# Mutating a helical minibinder against a Marinobacterium monooxygenase family protein

The target was an antibiotic biosynthesis monooxygenase family protein from Marinobacterium, possibly a single domain of it. The binding site combined a stretch near its C-terminus, where a basic helix ran into a methionine-containing loop, with a small patch near its N-terminus.

Target sequence: MYARHLTFRSTPDNRPEIEAFAGEVYAFFQTLDGFVSVVFGVSEDETEYGSFSLWDTREAAENAGRRAGEEIATRHKRVMMTKAEVKYFEAFSPAQLNRRD

Starting binder, 88 residues: PSKEEIDDMLGEANDELVDLLEDPETSEEDKEALQRLMLFLHKIEAKGDKEAMKKGIKIAEEKVKNMGPKVAKKLRKYLAAMYLLANQ

Predicted starting complex, target first:
């Protein structure tokens, strides 16, 4: 599994639109092969926003980023003060997480 | 144009402004002025007040006159899209 970490800077005033944007991204990710989960977040001062998504493969994560950029992000780029910064991580789980009672 | 088309225009224009902030050929004076102007315009847009947008566009148009021609061109593209939003 691979994680995709995306961040960008914005403002507190843009938070309502960014939350709506996140909802569109979540709905879209649910339609894609290999989607596992996503968490959206914001910094304490509301100037940095982002997501951490989990995918079956790196290729699925990269496709999701490309598709969301083309199909959703253009309409919401007006809230961005920076380009999105994207990183990929090979996901690993400690033994404690693999034990589900 | 539809609301969706205007949003797409604003997004594309904003992306071009962010490109200028990252472009090493953009002067530091222009980067600072551009960043301050983007914060001002984003704040006005977030309020959704159409009369405030029209006033903000006029203020921004005066400030654009003091910027380099490449930055001014991209800002005017953004302001044109914002004007469409303000008149929906």
């Amino acid at each position: 599994m691979y994680a995709r970490h995306l961040t960008f800077r914005s403002t507190p005033d843009n938070r309502p639109e960014i939350e709506a944007f996140a909802g569109e991204v979540y709905a879209f990710f649910q339609t894609l092969d290999g989607f596992v989960s996503v968490v959206f977040g914001v910094s304490e001062d509301e100037t940095e926003y982002g997501s951490f998504s989990l995918w079956d493969t790196r290729e699925a994560a990269e496709n999701a980023g490309r598709r969301a950029g083309e199909e959703i992000a253009t309409r919401h780029k007006r809230v961005m003060m920076t380009k999105a910064e994207v990183k990929y991580f090979e996901a690993f789980s400690p033994a404690q997480l693999n034990r589900r009672d | 144009p539809s609301k969706e088309e205007i949003d797409d225009m604003l997004g594309e224009a904003n992306d071009e402004l962010v490109d200028l902030l990252e472009d090493p050929e953009t002067s530091e004076e222009d980067k600072e002025a551009l960043q301050r102007l983007m914060l001002f315009l984003h704040k006005i847009e977030a309020k959704g007040d159409k009369e405030a947008m029209k006033k903000g566009i006029k203020i921004a148009e005066e400030k654009v006159k003091n910027m380099g021609p490449k930055v001014a061109k991209k800002l005017r593209k953004y302001l044109a899209a914002m004007y469409l939003l303000a008149n929906q």

All structures and outcomes here were computed rather than measured, so read every effect on binding as a prediction.

In the starting model, binder helix 1 lay along target Lys77, Arg78, Met80, Thr82 and Lys83, while helix 2 met target Arg78, Val79, Met81 and Asp13. Each mutant was built from, and compared with, the best design so far, called the reference.

## Leu10→His

Binder Leu10, in helix 1, rested against target Arg78. The His mutant was predicted to be a far worse binder than the reference and was dropped. It had no reliable bound structure. Leucine probably suited the aliphatic part of the arginine side chain better than a rigid, polar imidazole did.

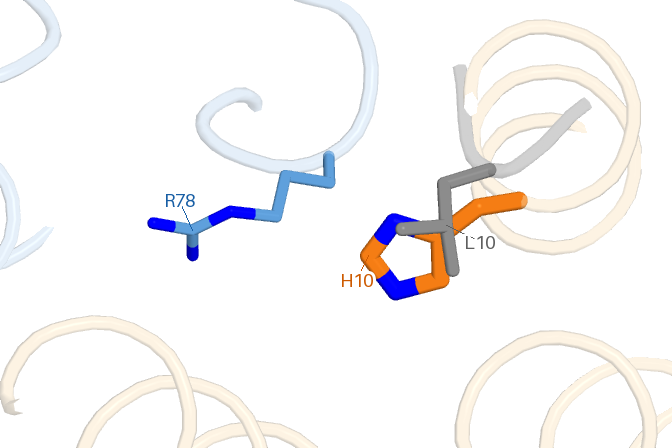
Binder Leu10→His beside target Arg78, with the old side chain gray, the new one orange and the target blue. Throughout, dashed lines are the polar contacts of just the one model drawn; some don't hold up in repeat predictions, and the text doesn't count them.

## Glu22→Met

Farther along helix 1, binder Glu22 lay against target Lys83. Methionine here yielded a looser predicted binder, so the reference stayed. The mutant's placement was uncertain, but losing a negative charge beside the lysine was a plausible cause.

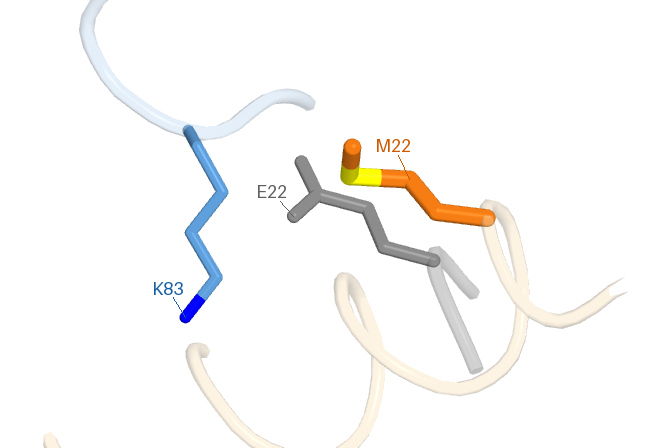
Binder Glu22→Met beside target Lys83.

## Gly11→Lys

Binder Gly11, in helix 1, only grazed target Thr74, Lys77 and Arg78. Carrying lysine, the binder was expected to be far weaker than the reference, and the mutation was discarded. No convincing complex emerged. A long cation probably crowded the target helix while also repelling its basic residues.

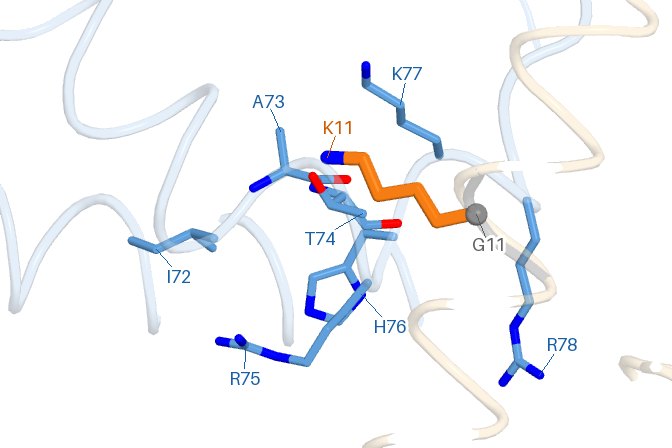
Binder Gly11→Lys, overlaid on the reference pose, with target residues Ile72 through Arg78.

## Lys43→Arg

In helix 2, binder Lys43 made glancing contact with target Asp13. Modelling arginine there suggested poorer binding, and lysine stayed. The mutant could not be positioned with confidence. Since the charge was conserved and the original contact was marginal, the contacts did not explain the loss.

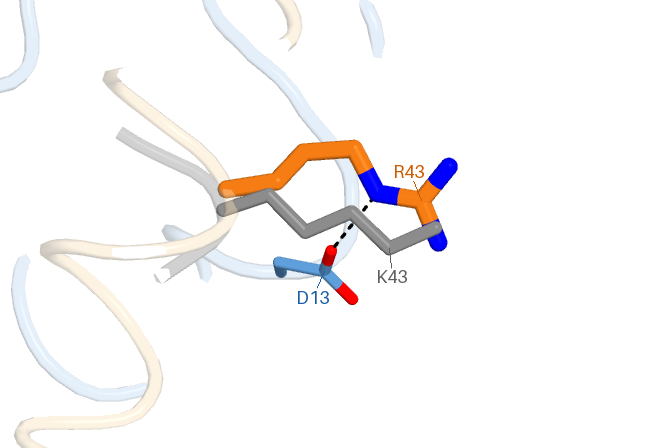
Binder Lys43→Arg near target Asp13.

## Asp15→Phe

Binder Asp15, in helix 1, leaned on target Lys77 and formed salt bridges with both it and Lys83. With phenylalanine installed, the mutant was predicted to roughly match the reference, and it was not adopted.

The ring packed against target Lys77, Met80 and Lys83, and binder Glu12 picked up a salt bridge to Lys77. Meanwhile, binder Leu10 and Met38 lost their packing against target Arg78 and Met81, respectively. The gains and losses apparently cancelled.

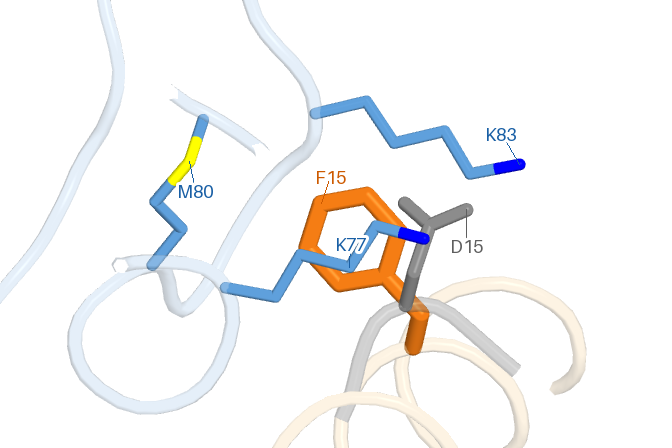
Binder Asp15→Phe with target Lys77, Met80 and Lys83.

## Lys43→Glu

This mutation reversed the charge of binder Lys43, at the edge of contact with target Asp13. With glutamate, the binder was predicted to bind far less avidly, and the reference stood. There was no dependable pose, although repulsion between neighbouring carboxylates was a reasonable guess.

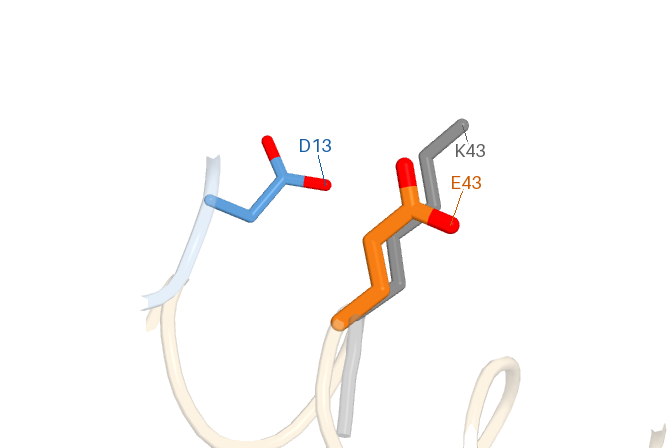
Binder Lys43→Glu, overlaid on the reference pose, near target Asp13.

## Asn14→Gln

Binder Asn14, in helix 1, hydrogen-bonded to the backbone of target Lys77 and Met80 and packed against Lys77 and Arg78. The Gln mutant was computed to be a far worse binder and was rejected. Its binding mode remained unresolved. Glutamine kept the amide but added a methylene, so the backbone hydrogen bonds probably depended on asparagine's exact reach.

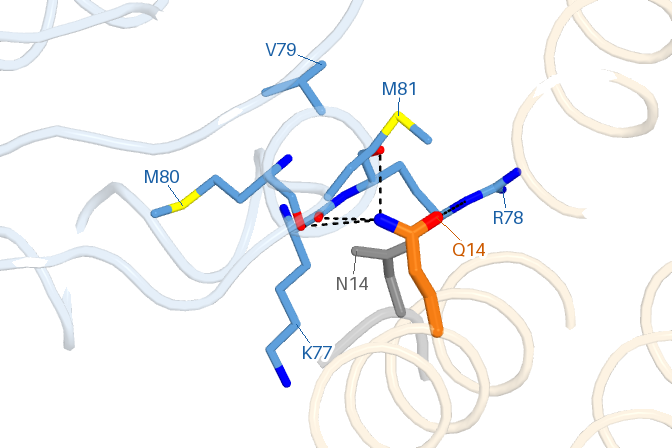
Binder Asn14→Gln with target residues Lys77 through Met81.

## Gly11→Asn

Here a modest, neutral side chain replaced binder Gly11, which skimmed target Thr74, Lys77 and Arg78. The mutation yielded a far looser predicted binder, and glycine stayed. The model gave no trustworthy arrangement. Because asparagine carried no charge, lack of room looked like the problem it shared with lysine.

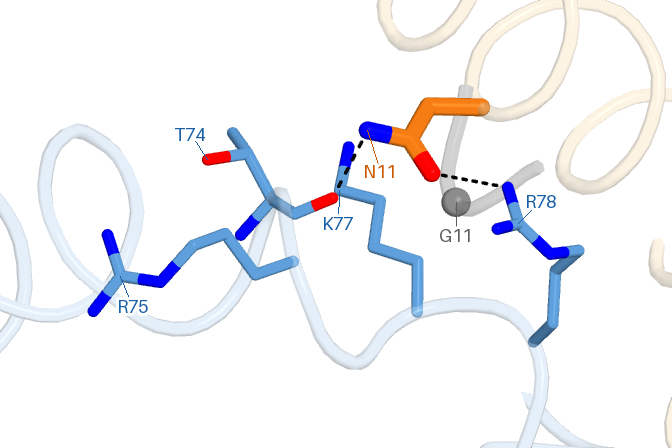
Binder Gly11→Asn with target Thr74, Arg75, Lys77 and Arg78.

## Asn14→Tyr

An aromatic ring replaced the binder amide that had bonded to the main chain of target Lys77 and Met80. Carrying tyrosine, the binder was expected to be weaker than the reference and was set aside. The predicted loss was smaller than with glutamine, but this complex was also uncertain. Presumably neither replacement could reproduce asparagine's hydrogen-bond geometry.

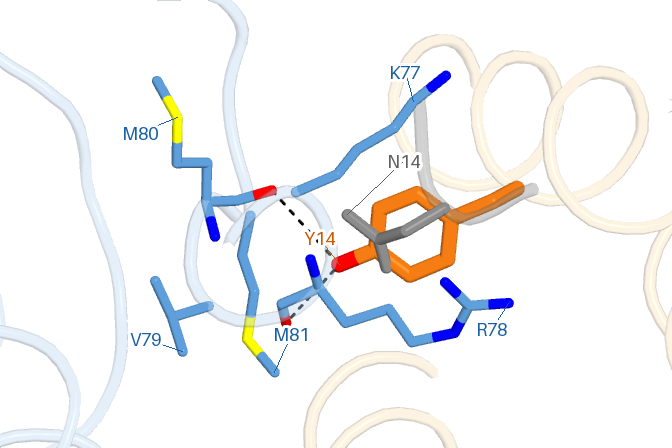
Binder Asn14→Tyr with target residues Lys77 through Met81.

## Gly11→Tyr

This mutant put a bulky ring where binder Gly11 lightly touched target Thr74, Lys77 and Arg78. The calculation suggested far poorer binding, leaving the reference unchanged. No credible pose was found. With charged, polar and aromatic replacements all faring badly, glycine's likely job was to let the helices approach closely.

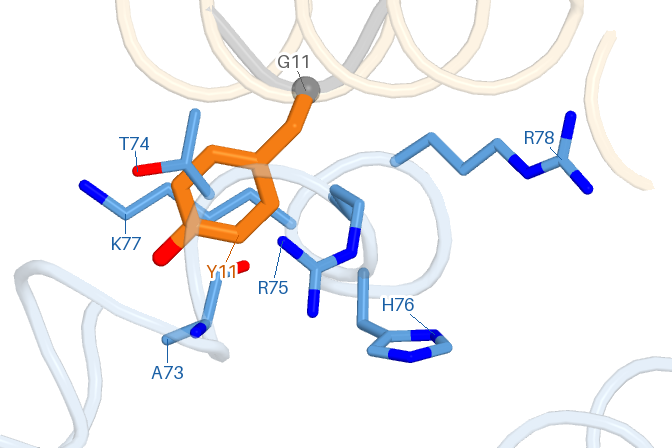
Binder Gly11→Tyr, overlaid on the reference pose, with target residues Ala73 through Arg78.

## Asp8→Ser

Binder Asp8, early in helix 1, just brushed target Thr74 and Arg75. With serine in place, the mutant was predicted to outperform the reference by a wide margin, and it became the new reference.

Ser8 brushed the same residues, so the contacts did not explain the gain. A smaller, neutral side chain may have sat more comfortably at this edge, even though charge alone would have argued for an acid near arginine.

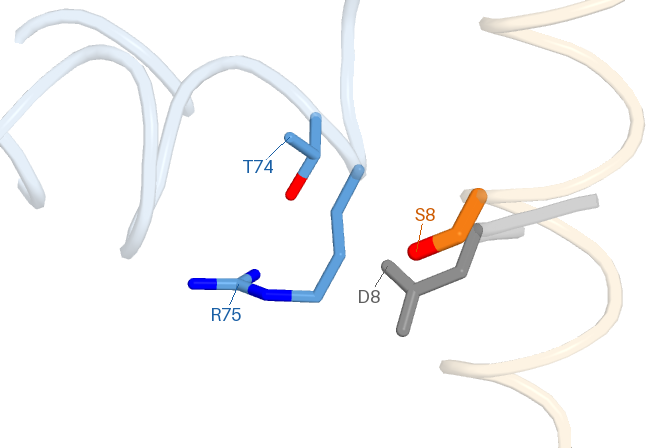
Binder Asp8→Ser with target Thr74 and Arg75.

## Leu39→Ile

In the Ser8 reference, binder Leu39 on helix 2 packed against target Met81. The Ile mutant was predicted to be a better binder, and the mutation was carried forward.

Ile39 itself only grazed target Thr11 and Met81, but contacts appeared elsewhere. Binder Glu4 formed a salt bridge with target Arg75, binder Glu22 hydrogen-bonded to the backbone of target Lys83, and binder His42 hydrogen-bonded to target Asn14. Moving the side chain's branch point may have let both helices settle differently.

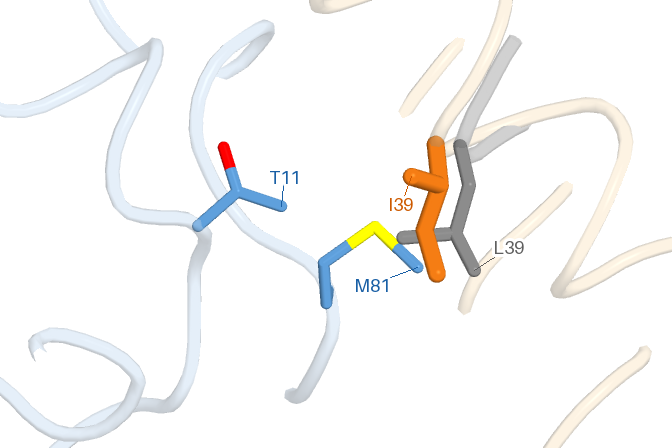
Binder Leu39→Ile with target Thr11 and Met81.

## His42→Ile

Binder His42, in helix 2, hydrogen-bonded to target Asn14 and the backbone of Arg78 while resting on Val79. Isoleucine yielded a far looser predicted binder and was not kept. The mutant lacked a well-defined pose. A hydrocarbon side chain could offer packing but none of the imidazole's hydrogen bonds, which likely accounted for the loss.

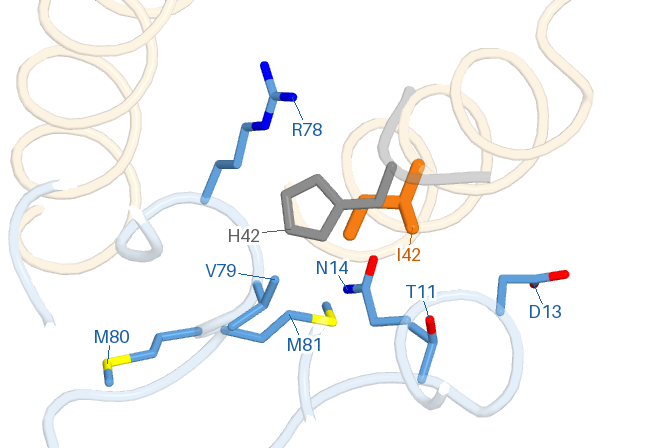
Binder His42→Ile with target Thr11, Asp13, Asn14 and Arg78 through Met81.

## Glu22→Lys

Binder Glu22 now hydrogen-bonded to the backbone of target Lys83. Carrying lysine instead, the binder was expected to be far weaker, so glutamate stayed. No reliable complex was obtained. Lysine probably gave up that bond and repelled target Lys83. Together with the methionine result, this pointed to a preference for an acid.

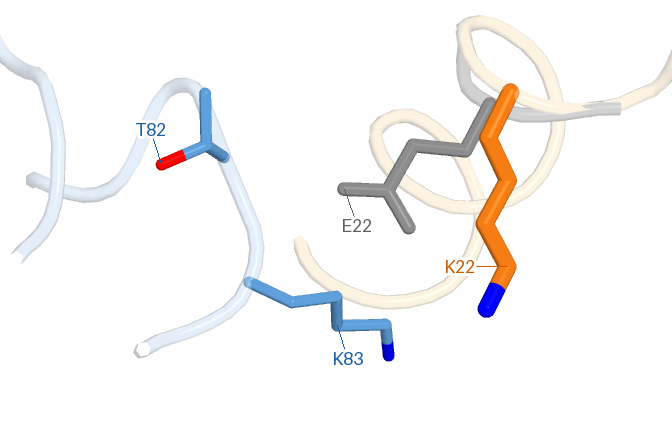
Binder Glu22→Lys, overlaid on the reference pose, with target Thr82 and Lys83.

## Glu45→Leu

In the current reference, binder Glu45 on helix 2 packed against target Arg78 and formed a salt bridge with it. Modelling leucine suggested better binding, and Leu45 joined Ser8 and Ile39 in the reference.

Leu45 had no persistent target contact. Binder Glu4 and Asp7 also lost their contacts with target Arg75, including the Glu4 salt bridge, so the contacts did not account for the improvement. Leucine might have stabilized the binder's own helix, while the lost salt bridges may have contributed little.

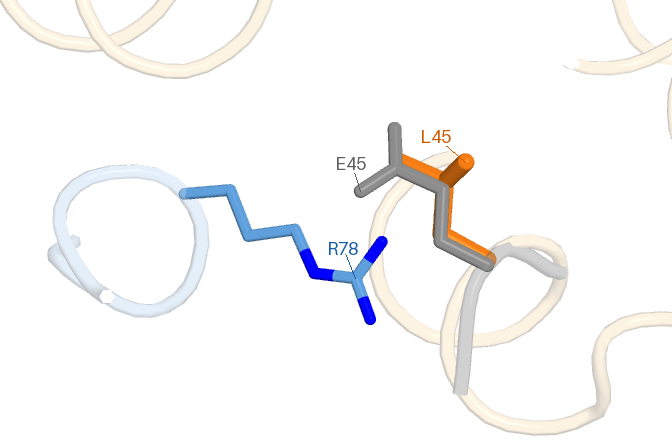
Binder Glu45→Leu near target Arg78.

## Lys43→Arg in the updated reference

Binder Lys43 by now packed against target Asp13. With arginine substituted, the mutant was predicted to roughly match the reference, and lysine was retained. Arg43 kept the packing and added a salt bridge to target Asp13, without evident benefit. The same mutation had been unfavorable in the starting design, so its effect apparently depended on the surrounding sequence.

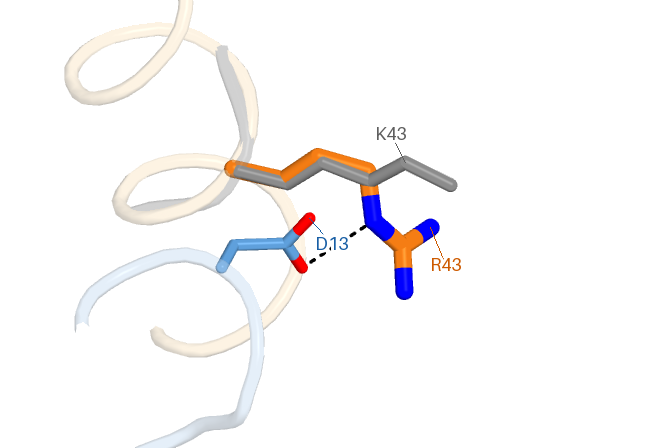
Binder Lys43→Arg beside target Asp13.

## Lys43→Thr

A short, neutral residue replaced the binder lysine lying against target Asp13. With threonine, the binder was predicted to bind less avidly, and the mutation was dropped. Thr43 hydrogen-bonded to target Asp13, but binder Val18 lost its packing against target Lys83. Losing the positive charge, along with threonine's poorer helix propensity, may have outweighed the new bond.

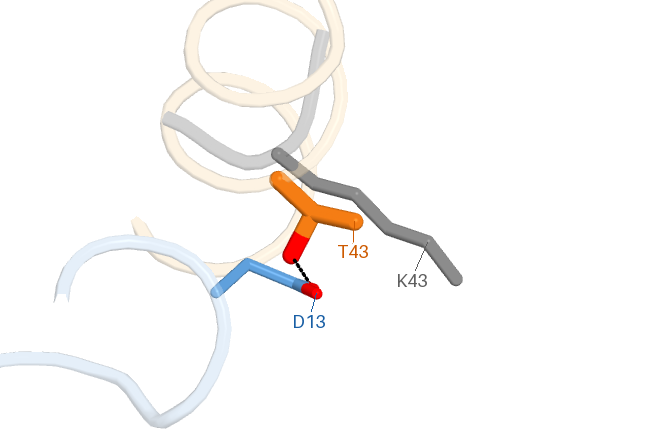
Binder Lys43→Thr beside target Asp13.

## Thr26→Ile

Binder Thr26 sat in the loop between helices 1 and 2, without lasting target contact. The Ile mutant was predicted to be about as good a binder as the reference and was not adopted. Ile26 did not engage the target either, which probably explained the indifference.

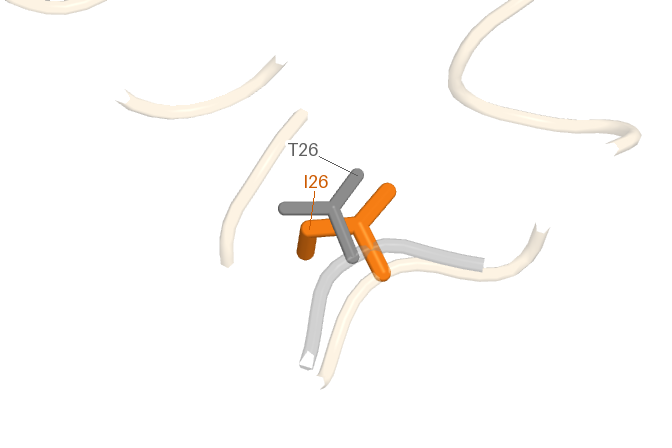
Binder Thr26→Ile, with no target residue close enough to be drawn.

## The final design

The best design overall was Asp8→Ser/Leu39→Ile/Glu45→Leu. It was predicted to bind far better than the starting design, and its interface was modelled with confidence.

Final sequence: PSKEEIDSMLGEANDELVDLLEDPETSEEDKEALQRLMIFLHKILAKGDKEAMKKGIKIAEEKVKNMGPKVAKKLRKYLAAMYLLANQ

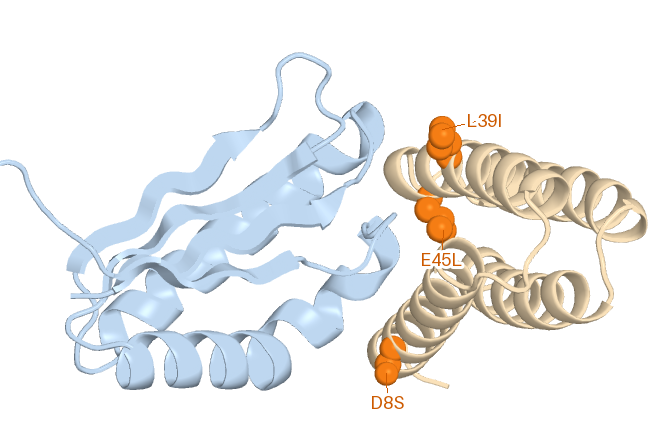
The whole final complex, with the target pale blue, the binder pale orange and the Asp8→Ser/Leu39→Ile/Glu45→Leu side chains as orange spheres.

## What this target wanted from a binder

The predictions favored precise hydrogen bonding to the target backbone. Binder Asn14 reached the main chain of target Lys77 and Met80, His42 that of Arg78, and Glu22 that of Lys83. Every replacement tried at these binder positions lowered predicted binding.

Around those anchors, the models favored aliphatic packing from binder Leu10 onto target Arg78, with glycine at position 11. Binder Val18 and Met38 covered target Met81, Ala46 met target Asp13, and Asp19 paired with target Lys83, although none of these binder residues was varied. Binder Asp15 paired with target Lys77, but phenylalanine served about equally well.

At the binder's edges, the predictions preferred serine at 8, isoleucine at 39 and leucine at 45, none through an obvious direct contact. Position 43 did best with a long, positive side chain near target Asp13, most consistently lysine.

The changes to avoid were bulk at binder position 11, altered reach at 14, a polar ring at 10, a nonpolar residue at 42, and charge loss or reversal at 22 or 43. Salt bridges alone were a poor guide, since adding one left predicted binding about level and a mutation that removed some improved it.